Engineer: The target is a THUMP domain-containing protein from Candidatus Marsarchaeota, possibly just one domain: MTGPAWLKSDEDLECEEPKAYVVVCSKAGKENSAFTEALDVLILSEAKPVLLKRTKTGGVFVFSISKDAAGRARALFKRGCAAISNVLYGEKVFTNMHELEGVLKSERVSIRIREKGDAFKDLQERSGSKASVLEVFEECAFLCTQKWV

The starting minibinder is: SKKEELLEIIKEAREEYPNSYSKAFYKALYEIRKADGKIYNEILNLLYKMGYSEDGKENFEVIIEFLEKLN

Backbone model:
Amino acid sequence: MTGPAWLKSDEDLECEEPKAYVVVCSKAGKENSAFTEALDVLILSEAKPVLLKRTKTGGVFVFSISKDAAGRARALFKRGCAAISNVLYGEKVFTNMHELEGVLKSERVSIRIREKGDAFKDLQERSGSKASVLEVFEECAFLCTQKWV
Amino acid sequence: SKKEELLEIIKEAREEYPNSYSKAFYKALYEIRKADGKIYNEILNLLYKMGYSEDGKENFEVIIEFLEKLN
């Protein structure tokens, strides 16, 4: 035995839990406050948040959360957020264009390009439902299916 | 001291989730929030400014360094 597990620097891997994703958009000029508001909500929700992405401006960021916490998180976000303009929730992430073929057939799905990159270089922004949004980053895209704020 | 109390919270969180720095990290934040809301908010602002990482160990290192500098 090499000692208590918390002493190991590269201990692999948490057990996989069902994951969901929350995309948060700040109000203009309130990026710091939006981040701290969102993280606080997710901590209070016991959502086990992990920050996955943040745009260069800091105005859009994505957390993974435990799916089991989604109801509590939604309720807290809906109580009111002073610095946040939009909160979207989804359960799917994609890493290449091939995986998106089915999603792209639906004209209802909005496409928002947050970061450009080679993985999704042929995608173009388009307007559709505000509650069904593909949020596209350099190497991954999140399909959001609910609008919480 | 408050510093010692908050560092003990970090230690206990890491012991509770020995196989997941991410779970330990948010457990620690949850308990720090209960122990001292002002320092908790300072930590959240620090995370915004200095530490974004998908590696939970790096996030812990940022918080530990901040706490070690408290008087």
């Amino acid at each position: 035995m090499t000692g208590p597990a918390w002493l190991k620097s590269d201990e692999d891997l948490e057990c996989e839990e069902p994951k969901a994703y929350v995309v948060v958009c700040s109000k203009a000029g309130k990026e710091n406050s939006a981040f701290t508001e969102a993280l606080d909500v997710l901590i209070l929700s016991e959502a086990k948040p992990v920050l996955l992405k943040r745009t260069k401006t800091g105005g859009v960021f994505v957390f993974s959360i435990s799916k089991d916490a989604a109801g509590r998180a939604r309720a807290l976000f809906k109580r009111g957020c002073a610095a946040i303009s939009n909160v979207l929730y989804g359960e799917k992430v994609f890493t290449n264009m091939h995986e998106l073929e089915g999603v792209l057939k639906s004209e209802r799905v909005s496409i928002r390009i947050r970061e450009k990159g080679d993985a999704f270089k042929d995608l173009q922004e388009r307007s559709g439902s505000k509650a069904s949004v593909l949020e596209v980053f350099e190497e991954c895209a999140f399909l959001c299916t609910q609008k919480w704020v | 001291s408050k510093k010692e109390e908050l560092l003990e919270i970090i230690k206990e969180a890491r012991e509770e989730y020995p196989n997941s720095y991410s779970k330990a990290f948010y457990k620690a934040l949850y308990e720090i929030r209960k122990a001292d809301g002002k320092i908790y908010n300072e930590i959240l602002n620090l995370l915004y400014k200095m530490g974004y990482s998908e590696d939970g160990k790096e996030n812990f290192e940022v918080i530990i360094e901040f706490l070690e500098k408290l008087n």

How does it sit?

Analyst: Mainly on its second and third helices. Binder Tyr26, Leu29 and Tyr30 gather around target Ile43, Arg33 and Tyr40 meet target Asp40, and Leu44 and Tyr48 lie along the same target helix. All structures and outcomes here are computed, with no experimental check.

Engineer: Taking that as the reference, our best so far, what is the net effect of lysine in place of binder Arg14 and serine in place of Glu54?

Analyst: A predicted gain in binding, so both are kept. Position 14, in the first helix, loses its packing against target Trp6. Loop residue 54 grazes target Trp6, Val50 and Leu51, formerly Leu51 and Leu52. Shedding a negative charge may suit this acidic target, but neither replacement is tested alone.

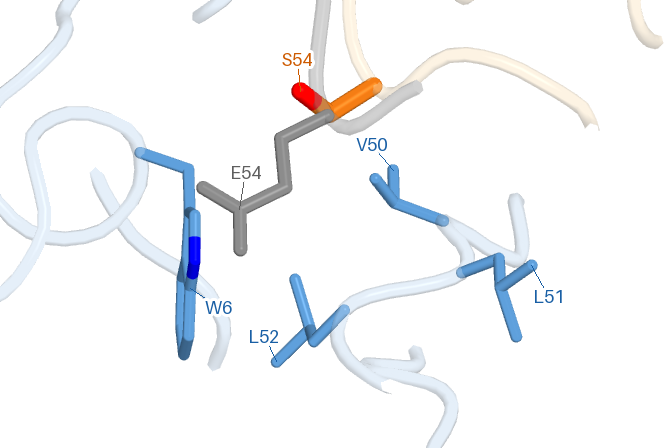
Serine in place of Glu54 near target Trp6, Val50, Leu51 and Leu52, with the old side chain gray, the new orange and target residues blue. Throughout, dashed lines are the polar contacts of just the one model drawn; only those that persist from model to model count as bonds in the text.

Engineer: Should I expect alanine in place of Tyr26 and tyrosine in place of Lys57 to boost binding?

Analyst: Yes, a boost is predicted, and both join the reference. Alanine still touches target Lys48 but gives up tyrosine's packing and hydrogen bond with target Pro49. Position 57, in the fourth helix, makes no lasting contact either way. Less bulk at 26 may let the helix settle.

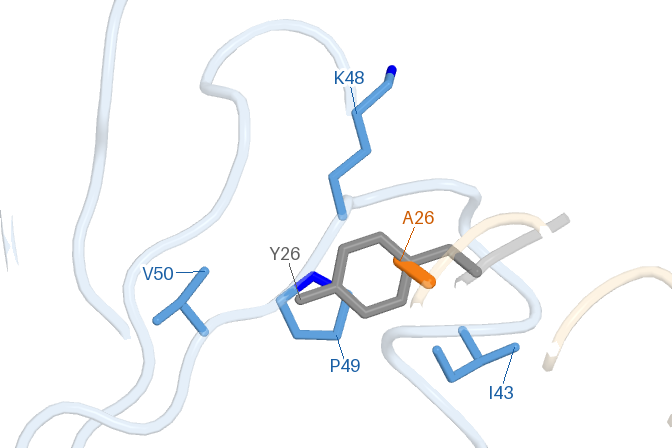
Alanine in place of Tyr26, beside target Ile43, Lys48, Pro49 and Val50.

Engineer: With phenylalanine in place of Tyr40, does the design bind less well than the reference?

Analyst: Yes, far less well in the prediction. The ring packs against target Asp40 and now Ile43, but the hydrogen bond to Asp40 goes. That carboxylate probably needs the hydroxyl as a partner.

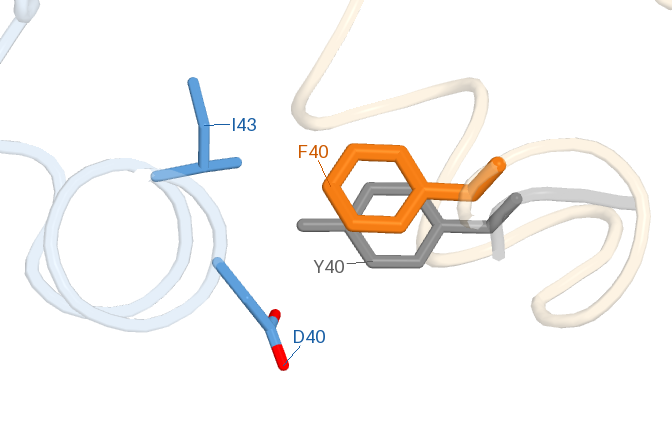
Phenylalanine in place of Tyr40, beside target Asp40 and Ile43.

Engineer: What comes of serine in place of Asn45 and proline in place of Gly56?

Analyst: A large predicted loss. Third-helix residue 45 still skims target Asn32 and Thr36, and fourth-helix residue 56 has no stable contact, but binder Tyr40 stops packing against target Asp40. Either replacement could be responsible.

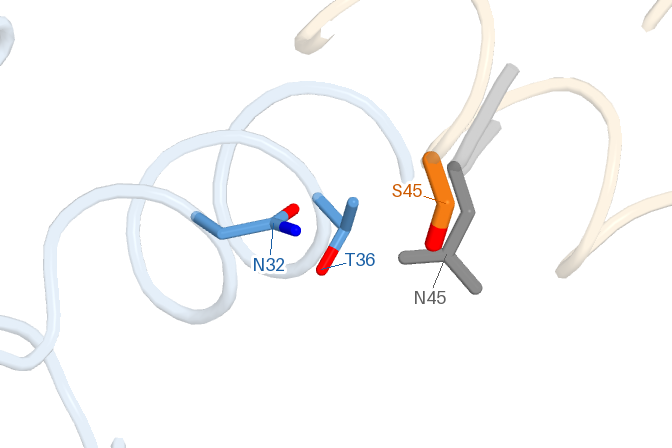
Serine in place of Asn45, near target Asn32 and Thr36.

Engineer: Should leucine in place of Ser22 and histidine in place of Ala26 help?

Analyst: No, expect a steep decline, with no reliable placement of the binder. In the reference, these second-helix residues graze target Val50 and rest against target Lys48, respectively. Enlarging them may crowd the interface.

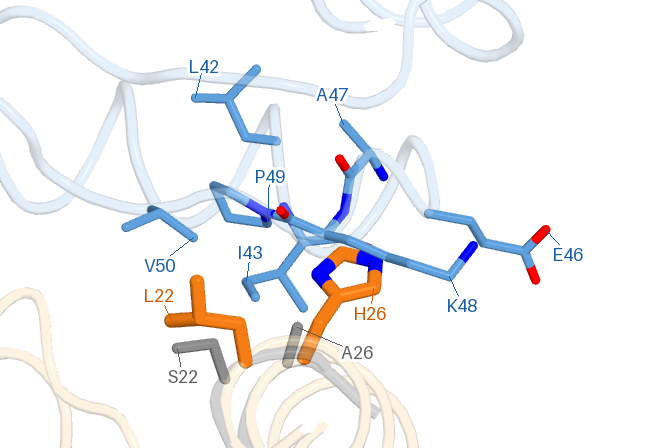
Leucine and histidine in place of Ser22 and Ala26, overlaid on the earlier pose near target Ile43, Lys48 and Val50.

Engineer: Does aspartate in place of Lys23 weaken binding?

Analyst: Yes, predicted binding falls, and the binder shifts. This second-helix lysine forms a salt bridge with target Glu17. Aspartate pairs with target Lys48 instead, but like-charge repulsion from Glu17 plausibly outweighs that.

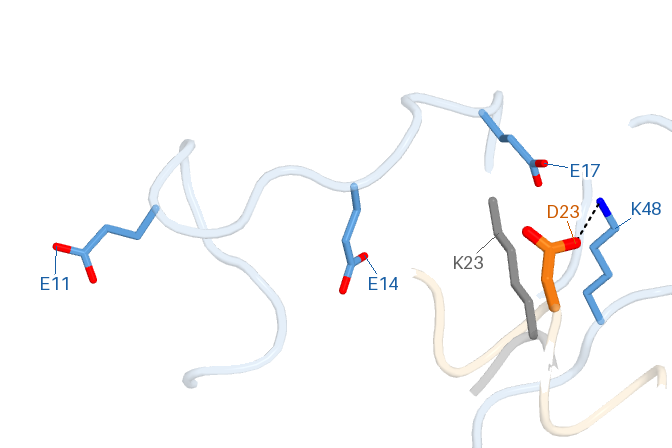
Aspartate in place of Lys23, near target Glu11, Glu14, Glu17 and Lys48.

Engineer: What is the net effect of glutamine in place of Tyr17?

Analyst: A large computed loss, leaving the pose uncertain. This loop tyrosine lies against target Lys48. Its ring may support the lysine's hydrocarbon stem, or the binder's own loop, better than flexible glutamine can.

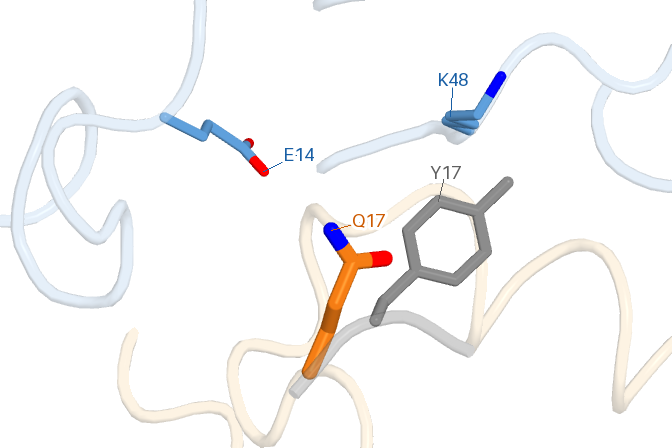
Glutamine in place of Tyr17, overlaid on the earlier pose near target Glu14 and Lys48.

Engineer: Should I expect a boost from leucine in place of Ser22 alone?

Analyst: No, expect a sharp drop, again without a dependable pose. Serine only brushes target Val50, yet this replacement suffices to upset the model, suggesting little room for leucine.

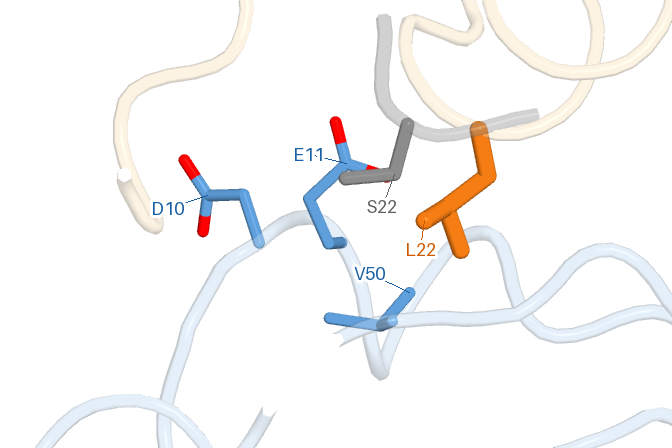
Leucine in place of Ser22, near target Asp10, Glu11 and Val50.

Engineer: Is binding poorer with histidine in place of Arg33?

Analyst: Yes, much poorer in the model. Packing against target Leu44 survives, but shorter, mostly neutral histidine loses the salt bridge to target Asp40. Binder Tyr40 also loses its packing there, and Tyr48 its backbone hydrogen bond with target Arg54, so the bridge may steady the wider interface.

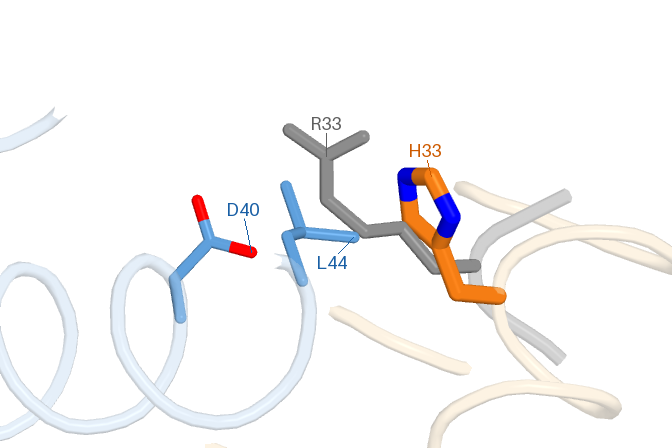
Histidine in place of Arg33, beside target Asp40 and Leu44.

Engineer: What results from histidine in place of Ala26 with proline in place of Gly56?

Analyst: A net loss in predicted binding. Histidine keeps target Lys48, adds packing against Ile43 and Glu46, and hydrogen-bonds to Ile43's backbone, while proline finds no steady partner. The added contacts don't explain the loss, and either replacement could cause it.

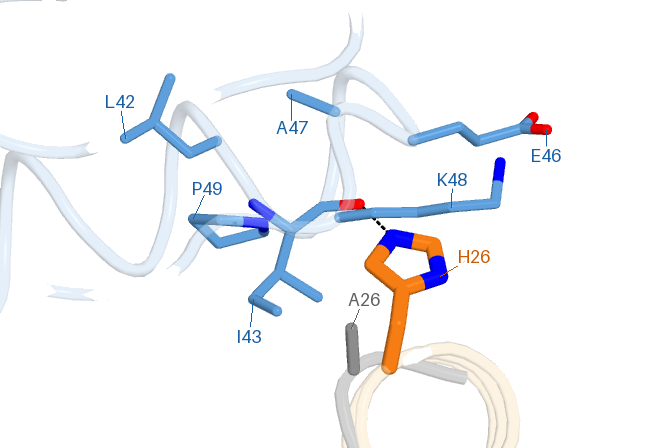
Histidine in place of Ala26, near target Ile43, Glu46 and Lys48.

Engineer: Should alanine in place of Ser20 and leucine in place of Tyr52 improve binding?

Analyst: No, a large decline is expected. Both are loop positions. Residue 20 loses faint contacts with target Asp10, Glu11 and Asp12. Leucine retains target Phe35 and Leu51 but misses Leu39, perhaps underfilling that hydrophobic patch, though the two effects can't be separated.

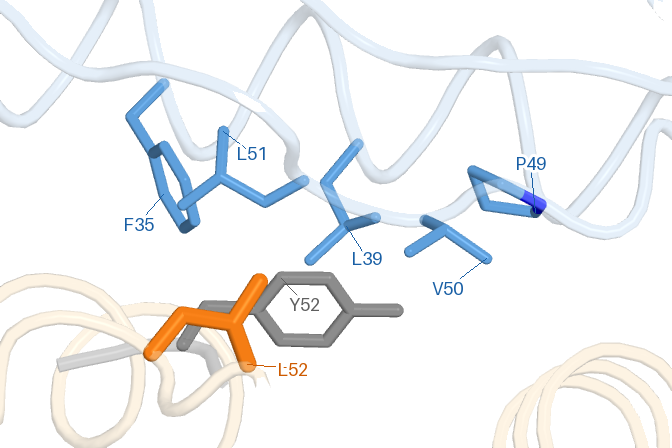
Leucine in place of Tyr52, near target Phe35, Leu39 and Leu51.

Engineer: With leucine in place of Ala26, does the design bind less well?

Analyst: Yes, less well by prediction. Leucine reaches target Pro49 as well as Lys48, but as with tyrosine and histidine, more contact accompanies a poorer result. The position seems to prefer a small side chain.

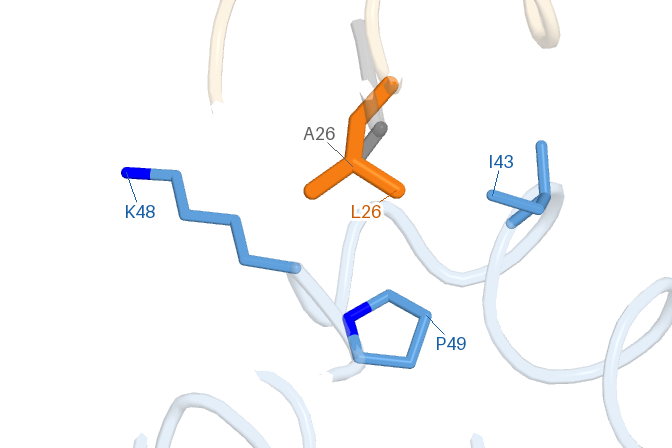
Leucine in place of Ala26, beside target Ile43, Lys48 and Pro49.

Engineer: What is the net effect of valine in place of Phe25?

Analyst: A predicted gain, making this the reference. Neither side chain at this second-helix position keeps contact with the target, so contacts offer no explanation. The binder's internal packing may change.

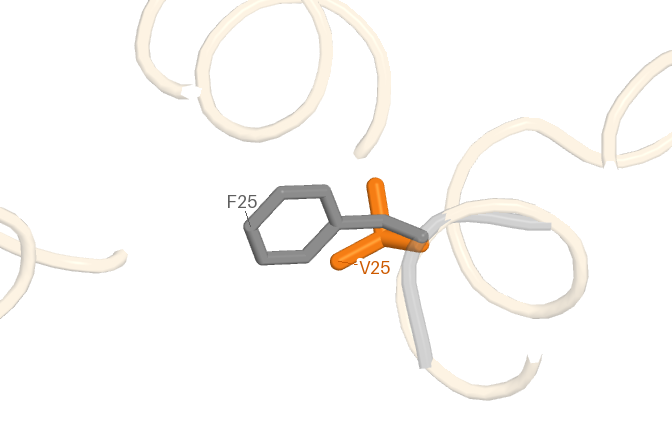
Valine in place of Phe25, with no target residue close enough to draw.

Engineer: Should I expect a boost from histidine in place of Ala26 with serine in place of Asn45?

Analyst: No, a heavy decline is predicted, and the binder's placement becomes unclear. Alanine's fit against target Lys48 and asparagine's light touch on target Asn32 and Thr36 both change, so neither can be singled out.

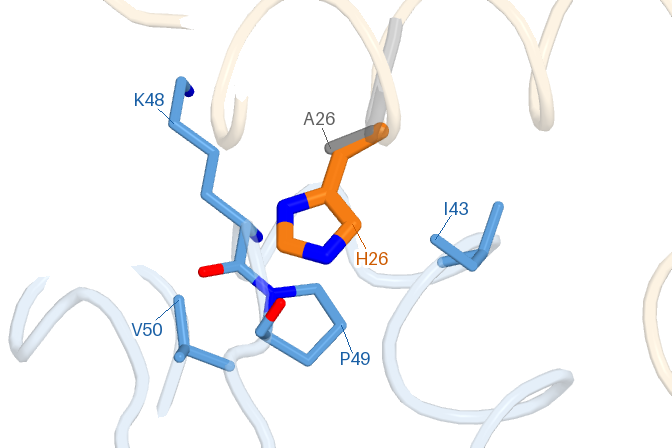
Histidine in place of Ala26, overlaid on the earlier pose near target Ile43, Lys48, Pro49 and Val50.

Engineer: Do aspartate in place of Ser22 and isoleucine in place of Leu44 weaken binding?

Analyst: Yes, greatly in the model, which settles on no trustworthy pose. Ser22 skims target Glu11 and Val50, so aspartate could be repelled. Leu44 fits against target Thr36, Leu39 and Asp40, where isoleucine's earlier branching might sit badly. Either could contribute.

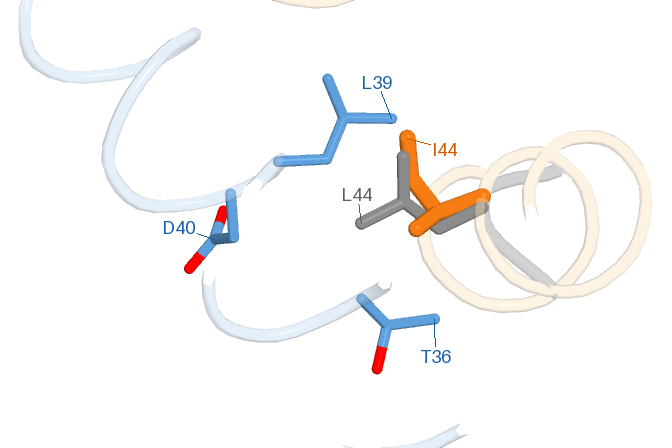
Isoleucine in place of Leu44, overlaid on the earlier pose near target Thr36, Leu39 and Asp40.

Engineer: What follows from restoring lysine in place of Tyr57?

Analyst: Essentially no predicted effect, so tyrosine stays. Neither residue holds a target contact. This suggests Ala26 supplied the gain when the two came together.

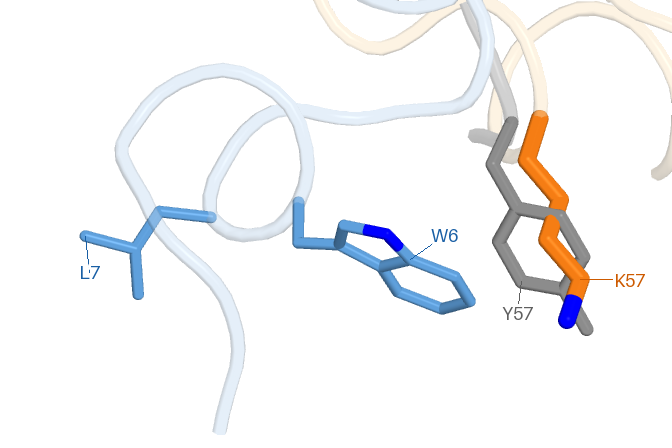
Lysine in place of Tyr57, near target Trp6 and Leu7.

Engineer: Should phenylalanine in place of Tyr40 with proline in place of Gly56 boost binding?

Analyst: No, expect a large drop. Proline just grazes target Asp10, while phenylalanine again trades the hydrogen bond to target Asp40 for packing against Ile43. Its earlier result alone makes it the likely cause.

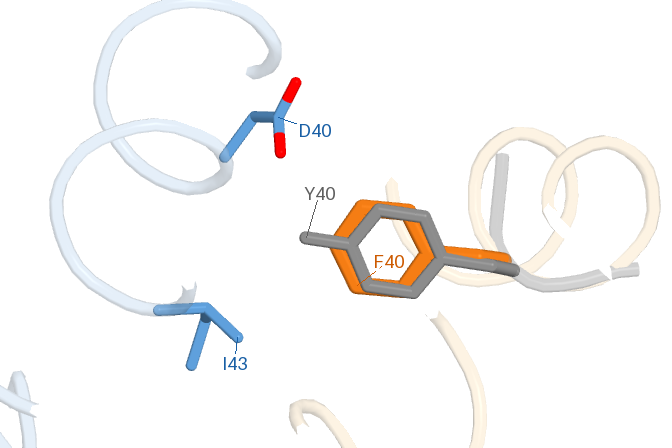
Phenylalanine in place of Tyr40, next to target Asp40 and Ile43.

Engineer: Is binding weaker with glycine in place of Asn45 and glutamate in place of Asp55?

Analyst: Yes, predicted to be much weaker. Glycine loses the slight contact with target Asn32, keeps Thr36 and may loosen the helix. Loop residue 55, previously without steady contacts, now brings negative charge near target Glu11. Their shares are unknown.

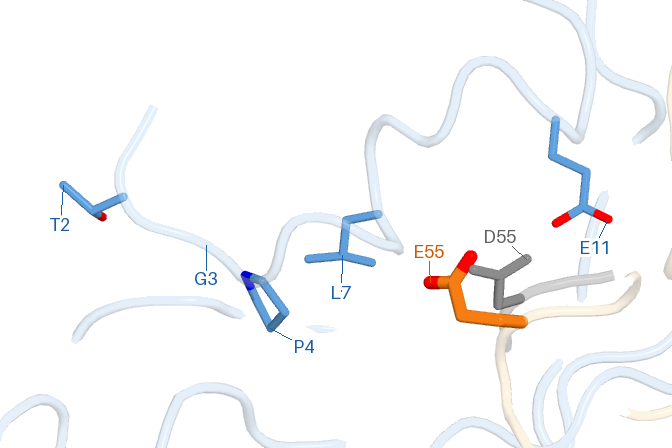
Glutamate in place of Asp55, near target Pro4, Leu7 and Glu11.

Engineer: Which design is best overall?

Analyst: The one carrying Lys14, Val25, Ala26, Ser54 and Tyr57, predicted to bind far better than the start, with a confidently modelled interface: SKKEELLEIIKEAKEEYPNSYSKAVAKALYEIRKADGKIYNEILNLLYKMGYSSDGYENFEVIIEFLEKLN

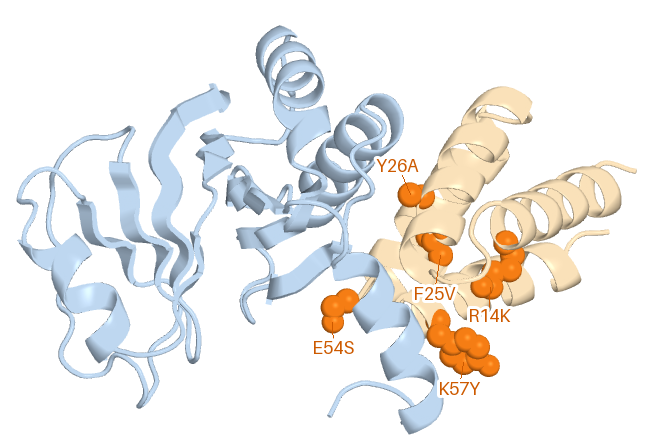
The final complex, with the target pale blue, the binder pale orange and side chains differing from the start as orange spheres.

Engineer: So what does this target want?

Analyst: The predictions favor binder Arg33 and Tyr40 giving target Asp40 a salt bridge and a hydrogen bond, a positive residue at 23 facing target Glu17, and Tyr17's ring. Small side chains suit 22 and 26, and valine beats phenylalanine at 25.

Binder Leu29 and Tyr30 cover target Ile43, while Leu44, Tyr48 and Tyr52 cover the patch around target Phe35 and Leu39. Ser54 makes a backbone hydrogen bond with target Leu51. None of these is tested alone.

The predictions disfavor bulk at 22 or 26, losing either partner of target Asp40, and negative charge near target Glu17 or, less certainly, Glu11. Designs replacing Asn45 or Gly56 also fare worse, though each carries another replacement.